# Side-chain swaps in a minibinder for a deaminase domain protein

The target is a CMP/dCMP-type deaminase domain-containing protein from unclassified Kyanoviridae.

Target sequence: MATKSPLKKQFLDSAIAVAMASNAPKKMGAILLRRNRIVSSAVNNYNRTHPIQYWAAQNAAMIFNEPQLEKKVYLHSEISALIKAKEDADTIIVCRVGGHGGKELRNSRPCSICSTYIRSCSDVVHVHYSTPNGFLYEYWG

Starting binder sequence: MEELMKIFKRLSPEDQREVLDFMERVADAEDTRASIREAKRQVGKDAKGRLMMRMLVLNALQSMLARGETEAVEEIRALLREKLAQ

Here is the predicted structure of the unmutated complex.
Amino acid sequence: MATKSPLKKQFLDSAIAVAMASNAPKKMGAILLRRNRIVSSAVNNYNRTHPIQYWAAQNAAMIFNEPQLEKKVYLHSEISALIKAKEDADTIIVCRVGGHGGKELRNSRPCSICSTYIRSCSDVVHVHYSTPNGFLYEYWG
Amino acid sequence: MEELMKIFKRLSPEDQREVLDFMERVADAEDTRASIREAKRQVGKDAKGRLMMRMLVLNALQSMLARGETEAVEEIRALLREKLAQ
């Protein structure tokens, strides 16, 4: 049940800027908001694992009966942002960029690993993510 | 499982502790009980503590299901629904 994101342009632009700062081949970024204030931000990192990412991957592999998920332990922007946050967030914005110039929006809907973690362990209920045609919004509450 | 966690997250710290006390009593495996005890230590803490607690609760519930402790998990579900209705 995805609709066009109603977030102010400044938050969407911030998510794009965060994603562009990633050094990964697939540049991903995430921003957490509490109401209308940025609580944390993070990028993906293929050169780093984290115990929580490992745990989330194991959990998703069991839930979806997909053992290959156990190997996806590289730190995702969504989980990294949640780990860094020092206060609760109600909203996440996920963004992927690519193409020439590194500014083209790509699909960034949280994968099964991150979506399970977000739904089960965080207070986030407003999920915004990039697509090639702009940002979409889903309510997960 | 998602439903159980959705209910658990909405409970007060006091009710969360009561649910965790029950979970510890009904879980068969010691490492599951150890996870539940650690989750109890995190009750009522800051955002990072809540995240840790919820991870441990989800892990415990899934471990119980993987071990075939379905009756115990259904008792936990009933308790969660009872606490939510109060």

All structures and binding outcomes here are computer predictions, not measurements.

## 1. N59D

Problem: Would one expect the N59D candidate to bind less well than the current lead, the starting binder?

Solution: Yes, it is expected to bind far less well. Binder N59, in helix 4, rests against target W55, whereas with aspartate no reliable binding pose emerges. A negative charge probably sits poorly against that aromatic ring. The swap is dropped.

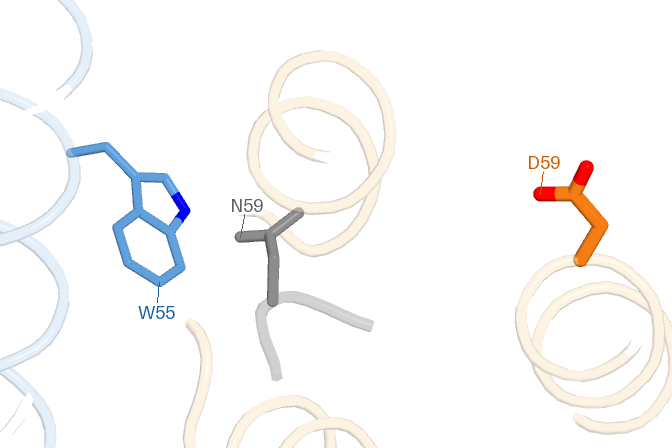
N59D, overlaid on the earlier pose, with the old side chain gray, the new one orange and target W55 blue. Only one of the repeated predictions is pictured each time, with dashes for its possible hydrogen bonds; only those that persist from model to model count as bonds in the text.

## 2. R50Y

Problem: Is the R50Y candidate predicted to hold onto the target as well as the current lead?

Solution: No, its predicted hold is much poorer. Binder R50, in helix 4, forms a salt bridge with target D88, and the tyrosine candidate cannot be placed with confidence. Lost charge or the bulky ring could be responsible. Arginine stays.

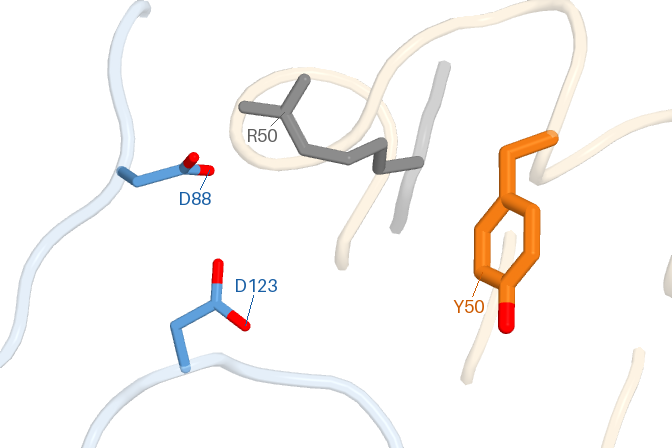
R50Y, overlaid on the earlier pose, near target D88 and D123.

## 3. R54W

Problem: Sum up the predicted effect of R54W on binding.

Solution: A steep decline. Binder R54, in helix 4, packs against target C121, hydrogen-bonds to its backbone and pairs with target D123. Tryptophan yields no dependable pose, plausibly because a rigid, neutral ring cannot reproduce those polar links. The swap is discarded.

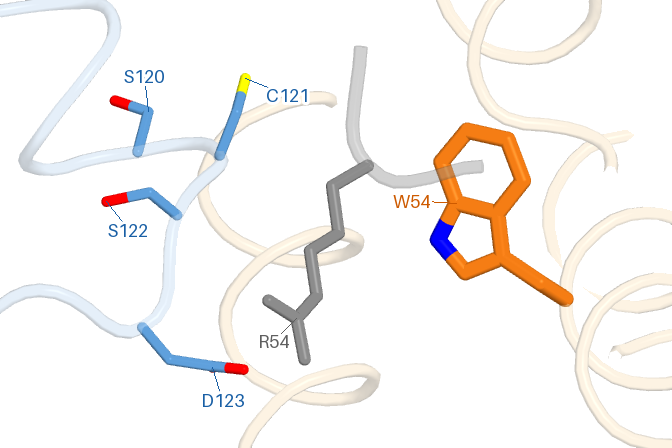
R54W, overlaid on the earlier pose, beside target S120 through D123.

## 4. A47Q

Problem: Would one expect A47Q to bind less well than the current lead?

Solution: Yes, its predicted binding is much weaker. Binder A47, in helix 4, lies against E87 in a target loop. Glutamine is longer and polar, and it leaves the docking uncertain, so no new contacts explain the loss. Alanine stays.

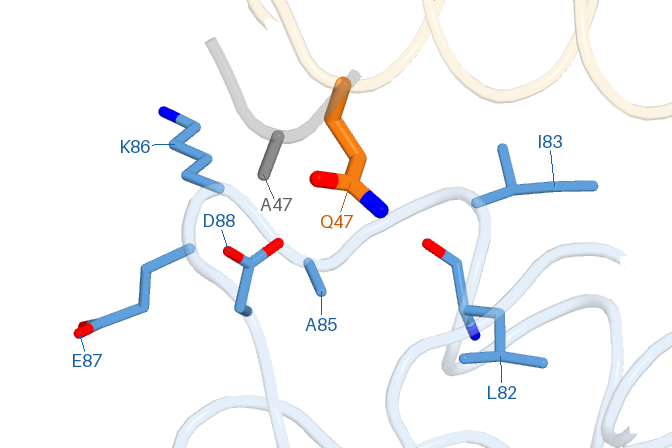
A47Q, overlaid on the earlier pose, by target A85 through D88.

## 5. Q62L

Problem: Does the Q62L candidate keep the current lead's predicted grip?

Solution: No, it is predicted to hold on far less well. Binder Q62, in helix 4, leans on target M62 and I63. Leucine might seem suited to such hydrophobic neighbours, yet no convincing complex forms. The amide may matter, though the contacts do not show why. Glutamine is retained.

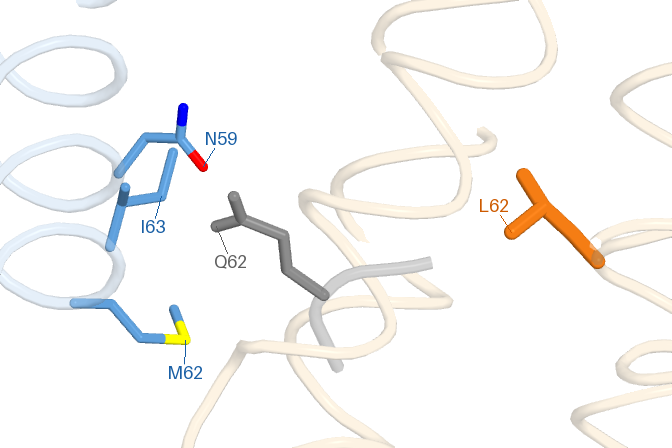
Q62L, overlaid on the earlier pose, with target N59, M62 and I63.

## 6. A47M

Problem: Briefly, what is the computed binding consequence of A47M?

Solution: A large decline. Binder A47 touches target E87, while the methionine candidate has no trustworthy placement. A long, greasy side chain seems a poor match for this charged loop. The current lead stands.

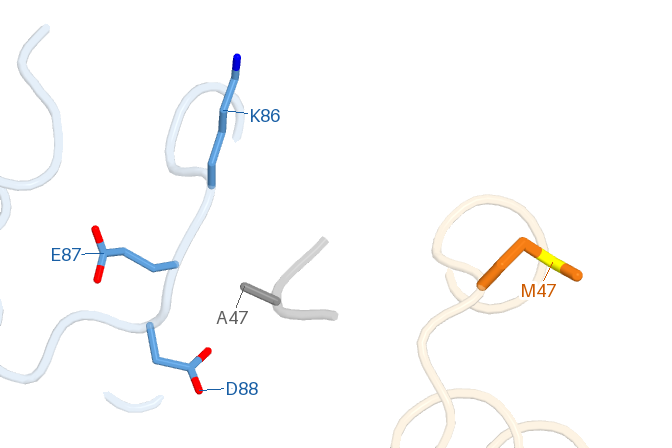
A47M, overlaid on the earlier pose, near target K86, E87 and D88.

## 7. A47R

Problem: Should one expect A47R to bind less well than the current lead?

Solution: No, better binding is expected. Where alanine meets only target E87, binder R47 hydrogen-bonds to the backbone of target L82, A85 and E87, packs against A85 and E87, and forms a salt bridge with D88. Elsewhere, binder K9 gains target C121, and binder M55 trades target I52 for A56 and N59.

Glutamine and methionine suggest that length alone is no help. Arginine probably succeeds because its positive tip suits both backbone carbonyls and an acidic neighbour. This candidate becomes the current lead.

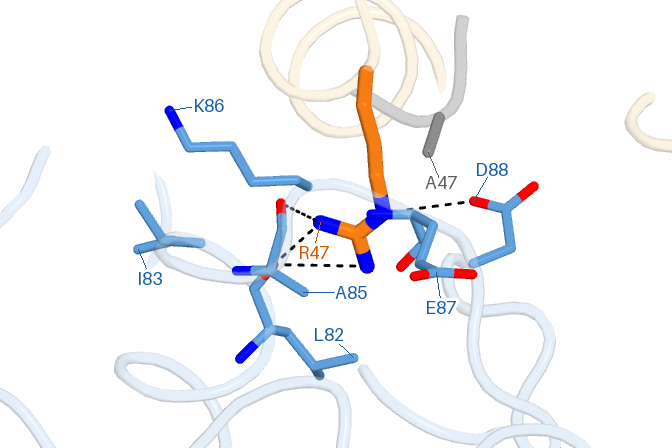
A47R with target L82, I83 and A85 through D88.

## 8. L51D

Problem: Is the L51D candidate modelled to hold on as firmly as the current lead?

Solution: No, its modelled hold is far weaker. Binder L51, in helix 4, only grazes target I52, L82, Y117 and C121, yet aspartate leaves no credible pose. Burying a charge in this largely hydrophobic patch is probably costly. Leucine stays.

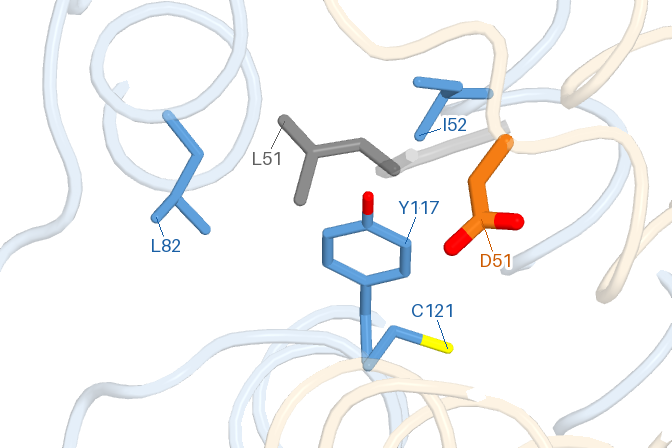
L51D, overlaid on the earlier pose, among target I52, L82, Y117 and C121.

## 9. L56F

Problem: Give a short verdict on predicted binding after L56F.

Solution: A large improvement. Binder L56, in helix 4, has no consistent contact with the target, but phenylalanine reaches target W55. Its broad ring probably offers the tryptophan a surface that leucine cannot. Binder R47 also packs against target D88, while binder M55 regains target I52 and leaves A56, N59 and C121. The current lead is now A47R+L56F.

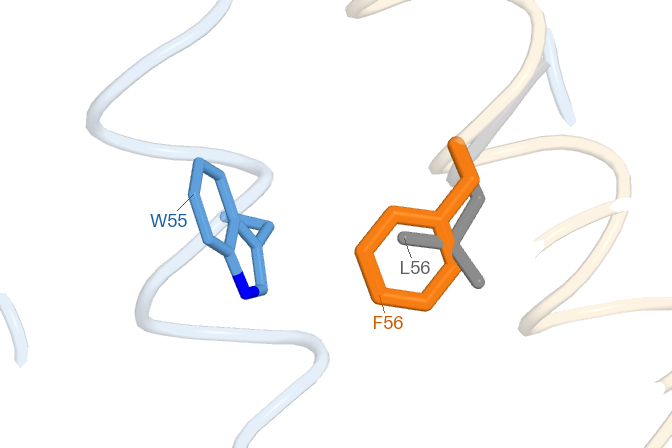
L56F beside target W55.

## 10. N59R

Problem: Would one expect N59R to bind less well than the current lead?

Solution: Yes, it is predicted to bind more weakly. Binder N59 now both touches target W55 and hydrogen-bonds to target N59. Arginine keeps the ring contact but loses the hydrogen bond. Together with the aspartate result, this suggests a preference for a compact, neutral amide. Asparagine remains.

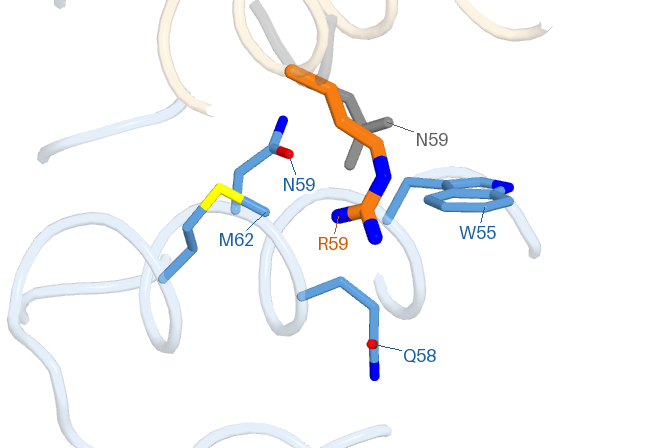
Binder swap N59R with target W55, Q58, N59 and M62.

## 11. K6D

Problem: Does K6D preserve the current lead's computed hold on the target?

Solution: No, the computed hold is much weaker. Binder K6, in helix 1, brushes target G141, while aspartate makes no lasting contact. Binder K9 also loses its hydrogen bond to the target R119 backbone and its packing against target S120, and the bond between binder N59 and target N59 disappears. G141 ends the target chain, so its terminal carboxylate may repel aspartate. Lysine is kept.

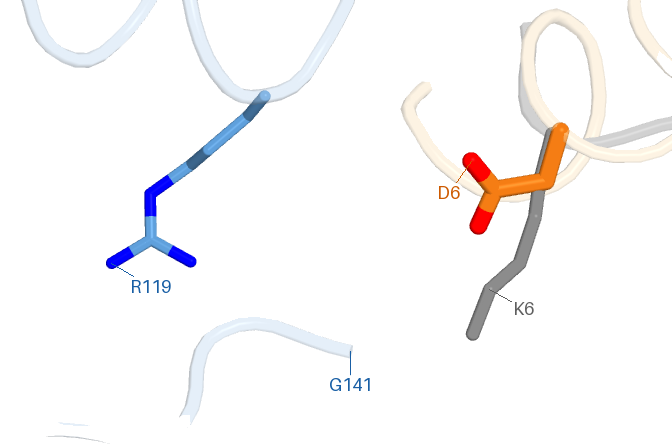
K6D near target R119 and G141.

## 12. R47Y

Problem: In brief, what does R47Y do to predicted binding?

Solution: It brings a sharp decline. Binder R47 ties the backbone of target L82, A85 and E87 to a salt bridge with target D88, whereas tyrosine gives no reliable arrangement. A neutral ring with a lone hydroxyl presumably cannot replace that network. The swap is dropped.

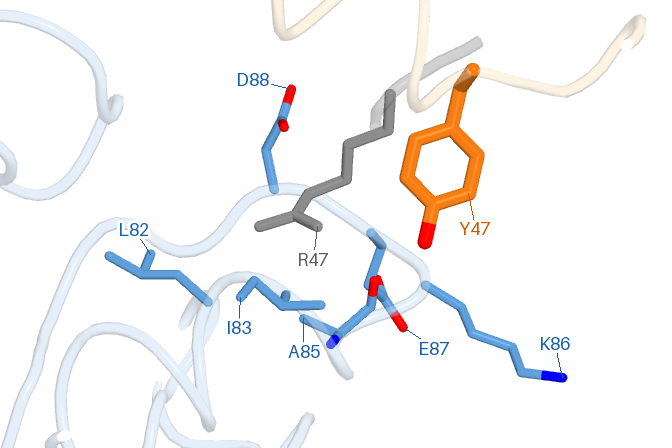
R47Y, overlaid on the earlier pose, by target L82 and A85 through D88.

## 13. R47M

Problem: Is R47M expected to bind less well than the current lead?

Solution: Yes, it is expected to bind far more weakly. The hydrogen bonds and salt bridge of binder R47 give way to an uncertain pose. Methionine has much of arginine's reach without its charged, hydrogen-donating tip, which again points to that tip as the useful feature. Arginine stays.

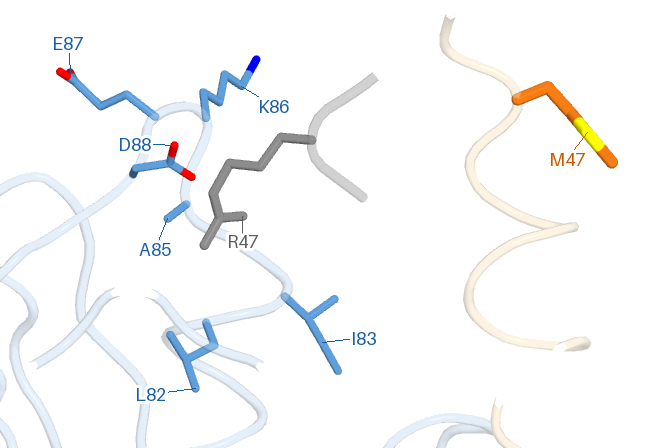
R47M, overlaid on the earlier pose, by target L82 and A85 through D88.

## 14. R54A

Problem: Is R54A predicted to hold onto the target as well as the current lead?

Solution: No, it is predicted to hold on much less well. Binder A54 still touches target C121 but lacks arginine's hydrogen bond to that backbone and its salt bridge to target D123. Binder K9 loses contacts with target R119 and S120, and binder N59 leaves target W55. Since small and bulky replacements both fare badly, arginine's polar links appear to be what counts. Binder R54 is retained.

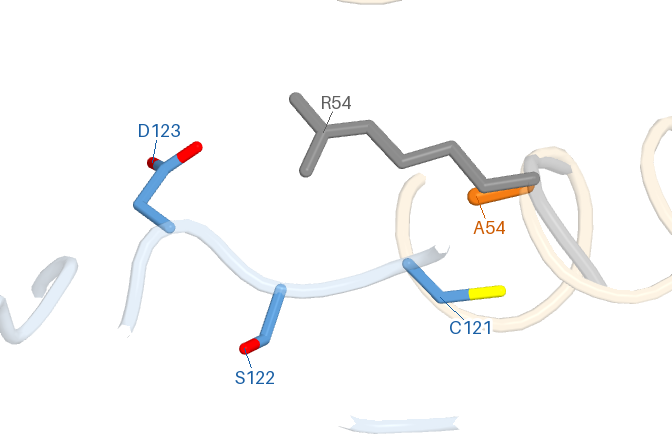
R54A with target C121, S122 and D123.

## 15. R50M

Problem: State the modelled binding consequence of R50M.

Solution: Essentially none. Binder R50's salt bridge to target D88 becomes a glancing methionine contact. Binder M52 picks up target P51, and binder R47 gains target K86 but loses its bond to the target L82 backbone. The bridge seems dispensable here, perhaps because binder R47 also pairs with target D88. Tyrosine's earlier loss may thus reflect its shape or the absence of R47. The current lead is unchanged.

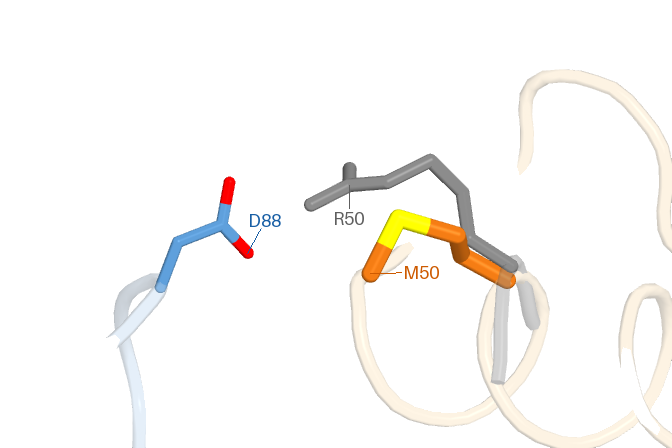
R50M next to target D88.

## 16. L58E

Problem: Would one expect L58E to bind more weakly than the current lead?

Solution: Yes, it is expected to bind much less well. Binder L58, in helix 4, nestles against target N59, S120 and C121. Glutamate instead hydrogen-bonds to target N59 and S120. Although binder K6 engages target G141, binder M52 loses target I52, binder F56 loses target W55, and binder N59 loses its bond to target N59. The new polar links apparently cannot repay lost packing and a partly buried charge. Leucine stays.

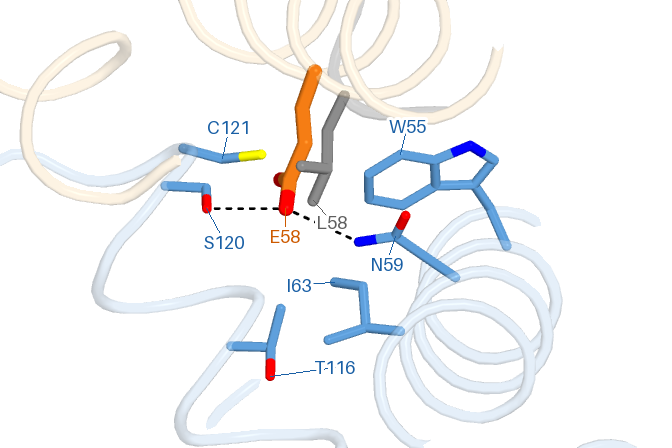
L58E among target W55, N59, I63, S120 and C121.

## 17. M55A

Problem: Does M55A maintain the current lead's predicted grip?

Solution: Yes, and its predicted grip is better still. Binder M55, in helix 4, packs against target I52, W55 and Y117. Alanine gives this up, keeping only the hydrogen bond from its own backbone to target N59. Binder L51 gains packing with target Y117, and binder M52 with target P51. Binder K9 loses its bond to target R119, and binder R47 its packing, though not its salt bridge, with target D88.

Removing bulk may let neighbouring side chains settle more comfortably. The swap joins the current lead.

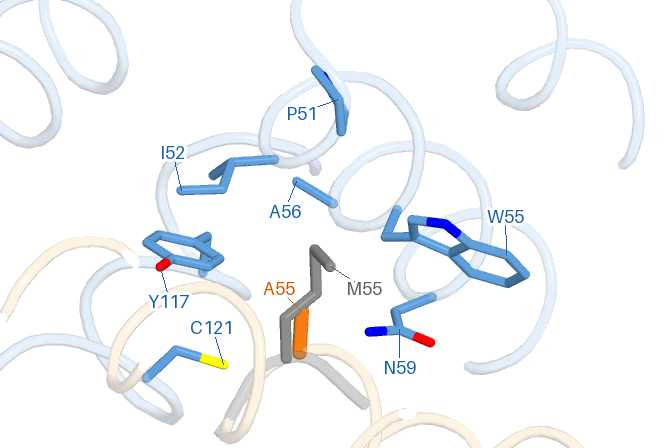
M55A with target P51, I52, W55, N59 and Y117.

## 18. L58I

Problem: Sum up the computed effect of L58I on binding.

Solution: A large decline. Binder L58 now contacts target N59, I63, S120 and C121. Isoleucine keeps all but I63, and binder R47 regains packing with target D88. So modest a change only partly explains the drop. Branching nearer the backbone may spoil the fit, suggesting that shape matters alongside hydrophobicity. The swap is discarded.

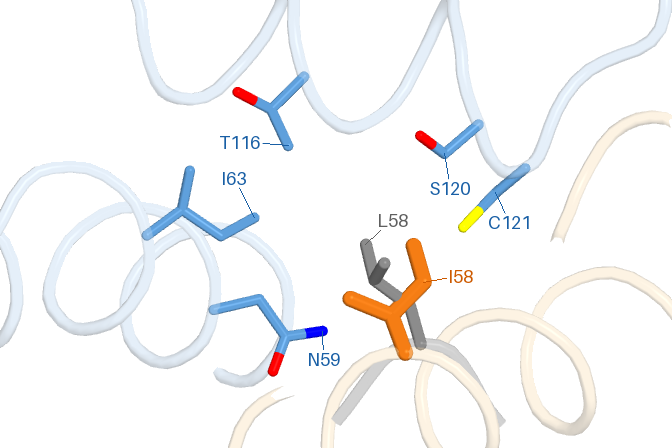
L58I among target N59, I63, T116, S120 and C121.

## 19. L51K

Problem: Should one expect L51K to bind less well than the current lead?

Solution: Yes, its predicted binding is far weaker. Binder L51 packs against target I52 and Y117, and its backbone hydrogen-bonds to Y117. Lysine keeps I52, loses Y117 and bonds to the target L82 backbone. Binder R47 gains target K86 but loses its own L82 bond and its packing with target A85. Lysine may compete with R47 and, like aspartate, brings charge into a hydrophobic patch. Leucine remains.

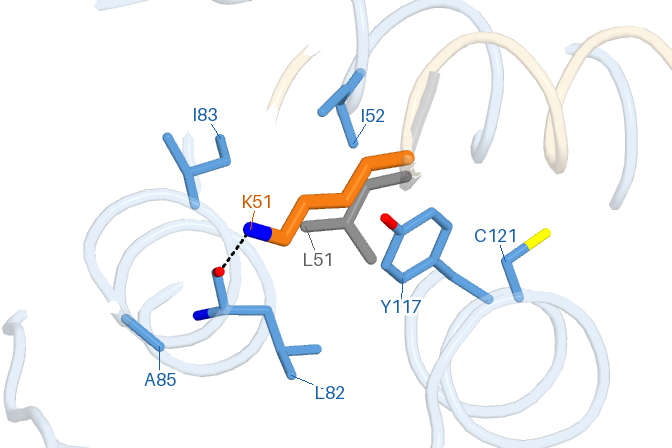
L51K with target I52, L82, A85 and Y117.

## What this target wants from a binder

The best design is A47R+M55A+L56F, predicted to bind far better than the starting binder, with a confidently modelled interface.

Final sequence: MEELMKIFKRLSPEDQREVLDFMERVADAEDTRASIREAKRQVGKDRKGRLMMRAFVLNALQSMLARGETEAVEEIRALLREKLAQ

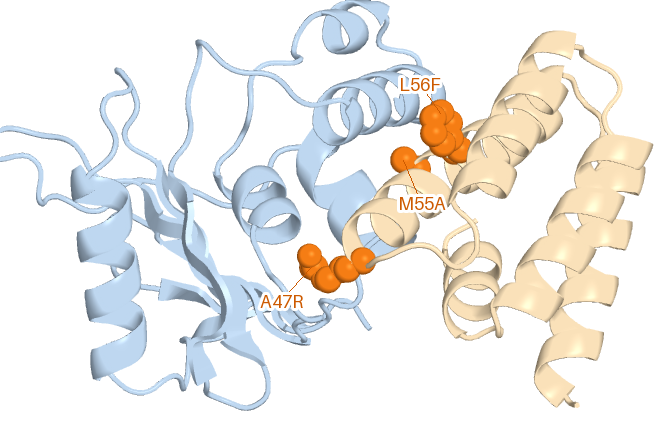
The final complex, with the target pale blue, the binder pale orange and the side chains of A47R+M55A+L56F as orange spheres.

The predictions favor an interface carried mainly by binder helix 4. Arginine is preferred at binder positions 47 and 54, where it combines hydrogen bonds to the target backbone with salt bridges to target D88 and D123, respectively. Binder position 50 accepts arginine or methionine, at least with R47 present.

Against the target's helices, they favor leucine at binder positions 51 and 58, a small alanine at 55, and phenylalanine at 56 to meet target W55. The neutral amides of binder N59 and Q62 are worth keeping, as is K6 in helix 1, where binder E2, M5 and K9 supply further contacts.

They disfavor charge at binder positions 51 and 59, acids at 6 and 58, and bulky aromatics at 47, 50 and 54. Long neutral side chains at binder position 47, isoleucine at 58 and leucine at 62 are also best avoided.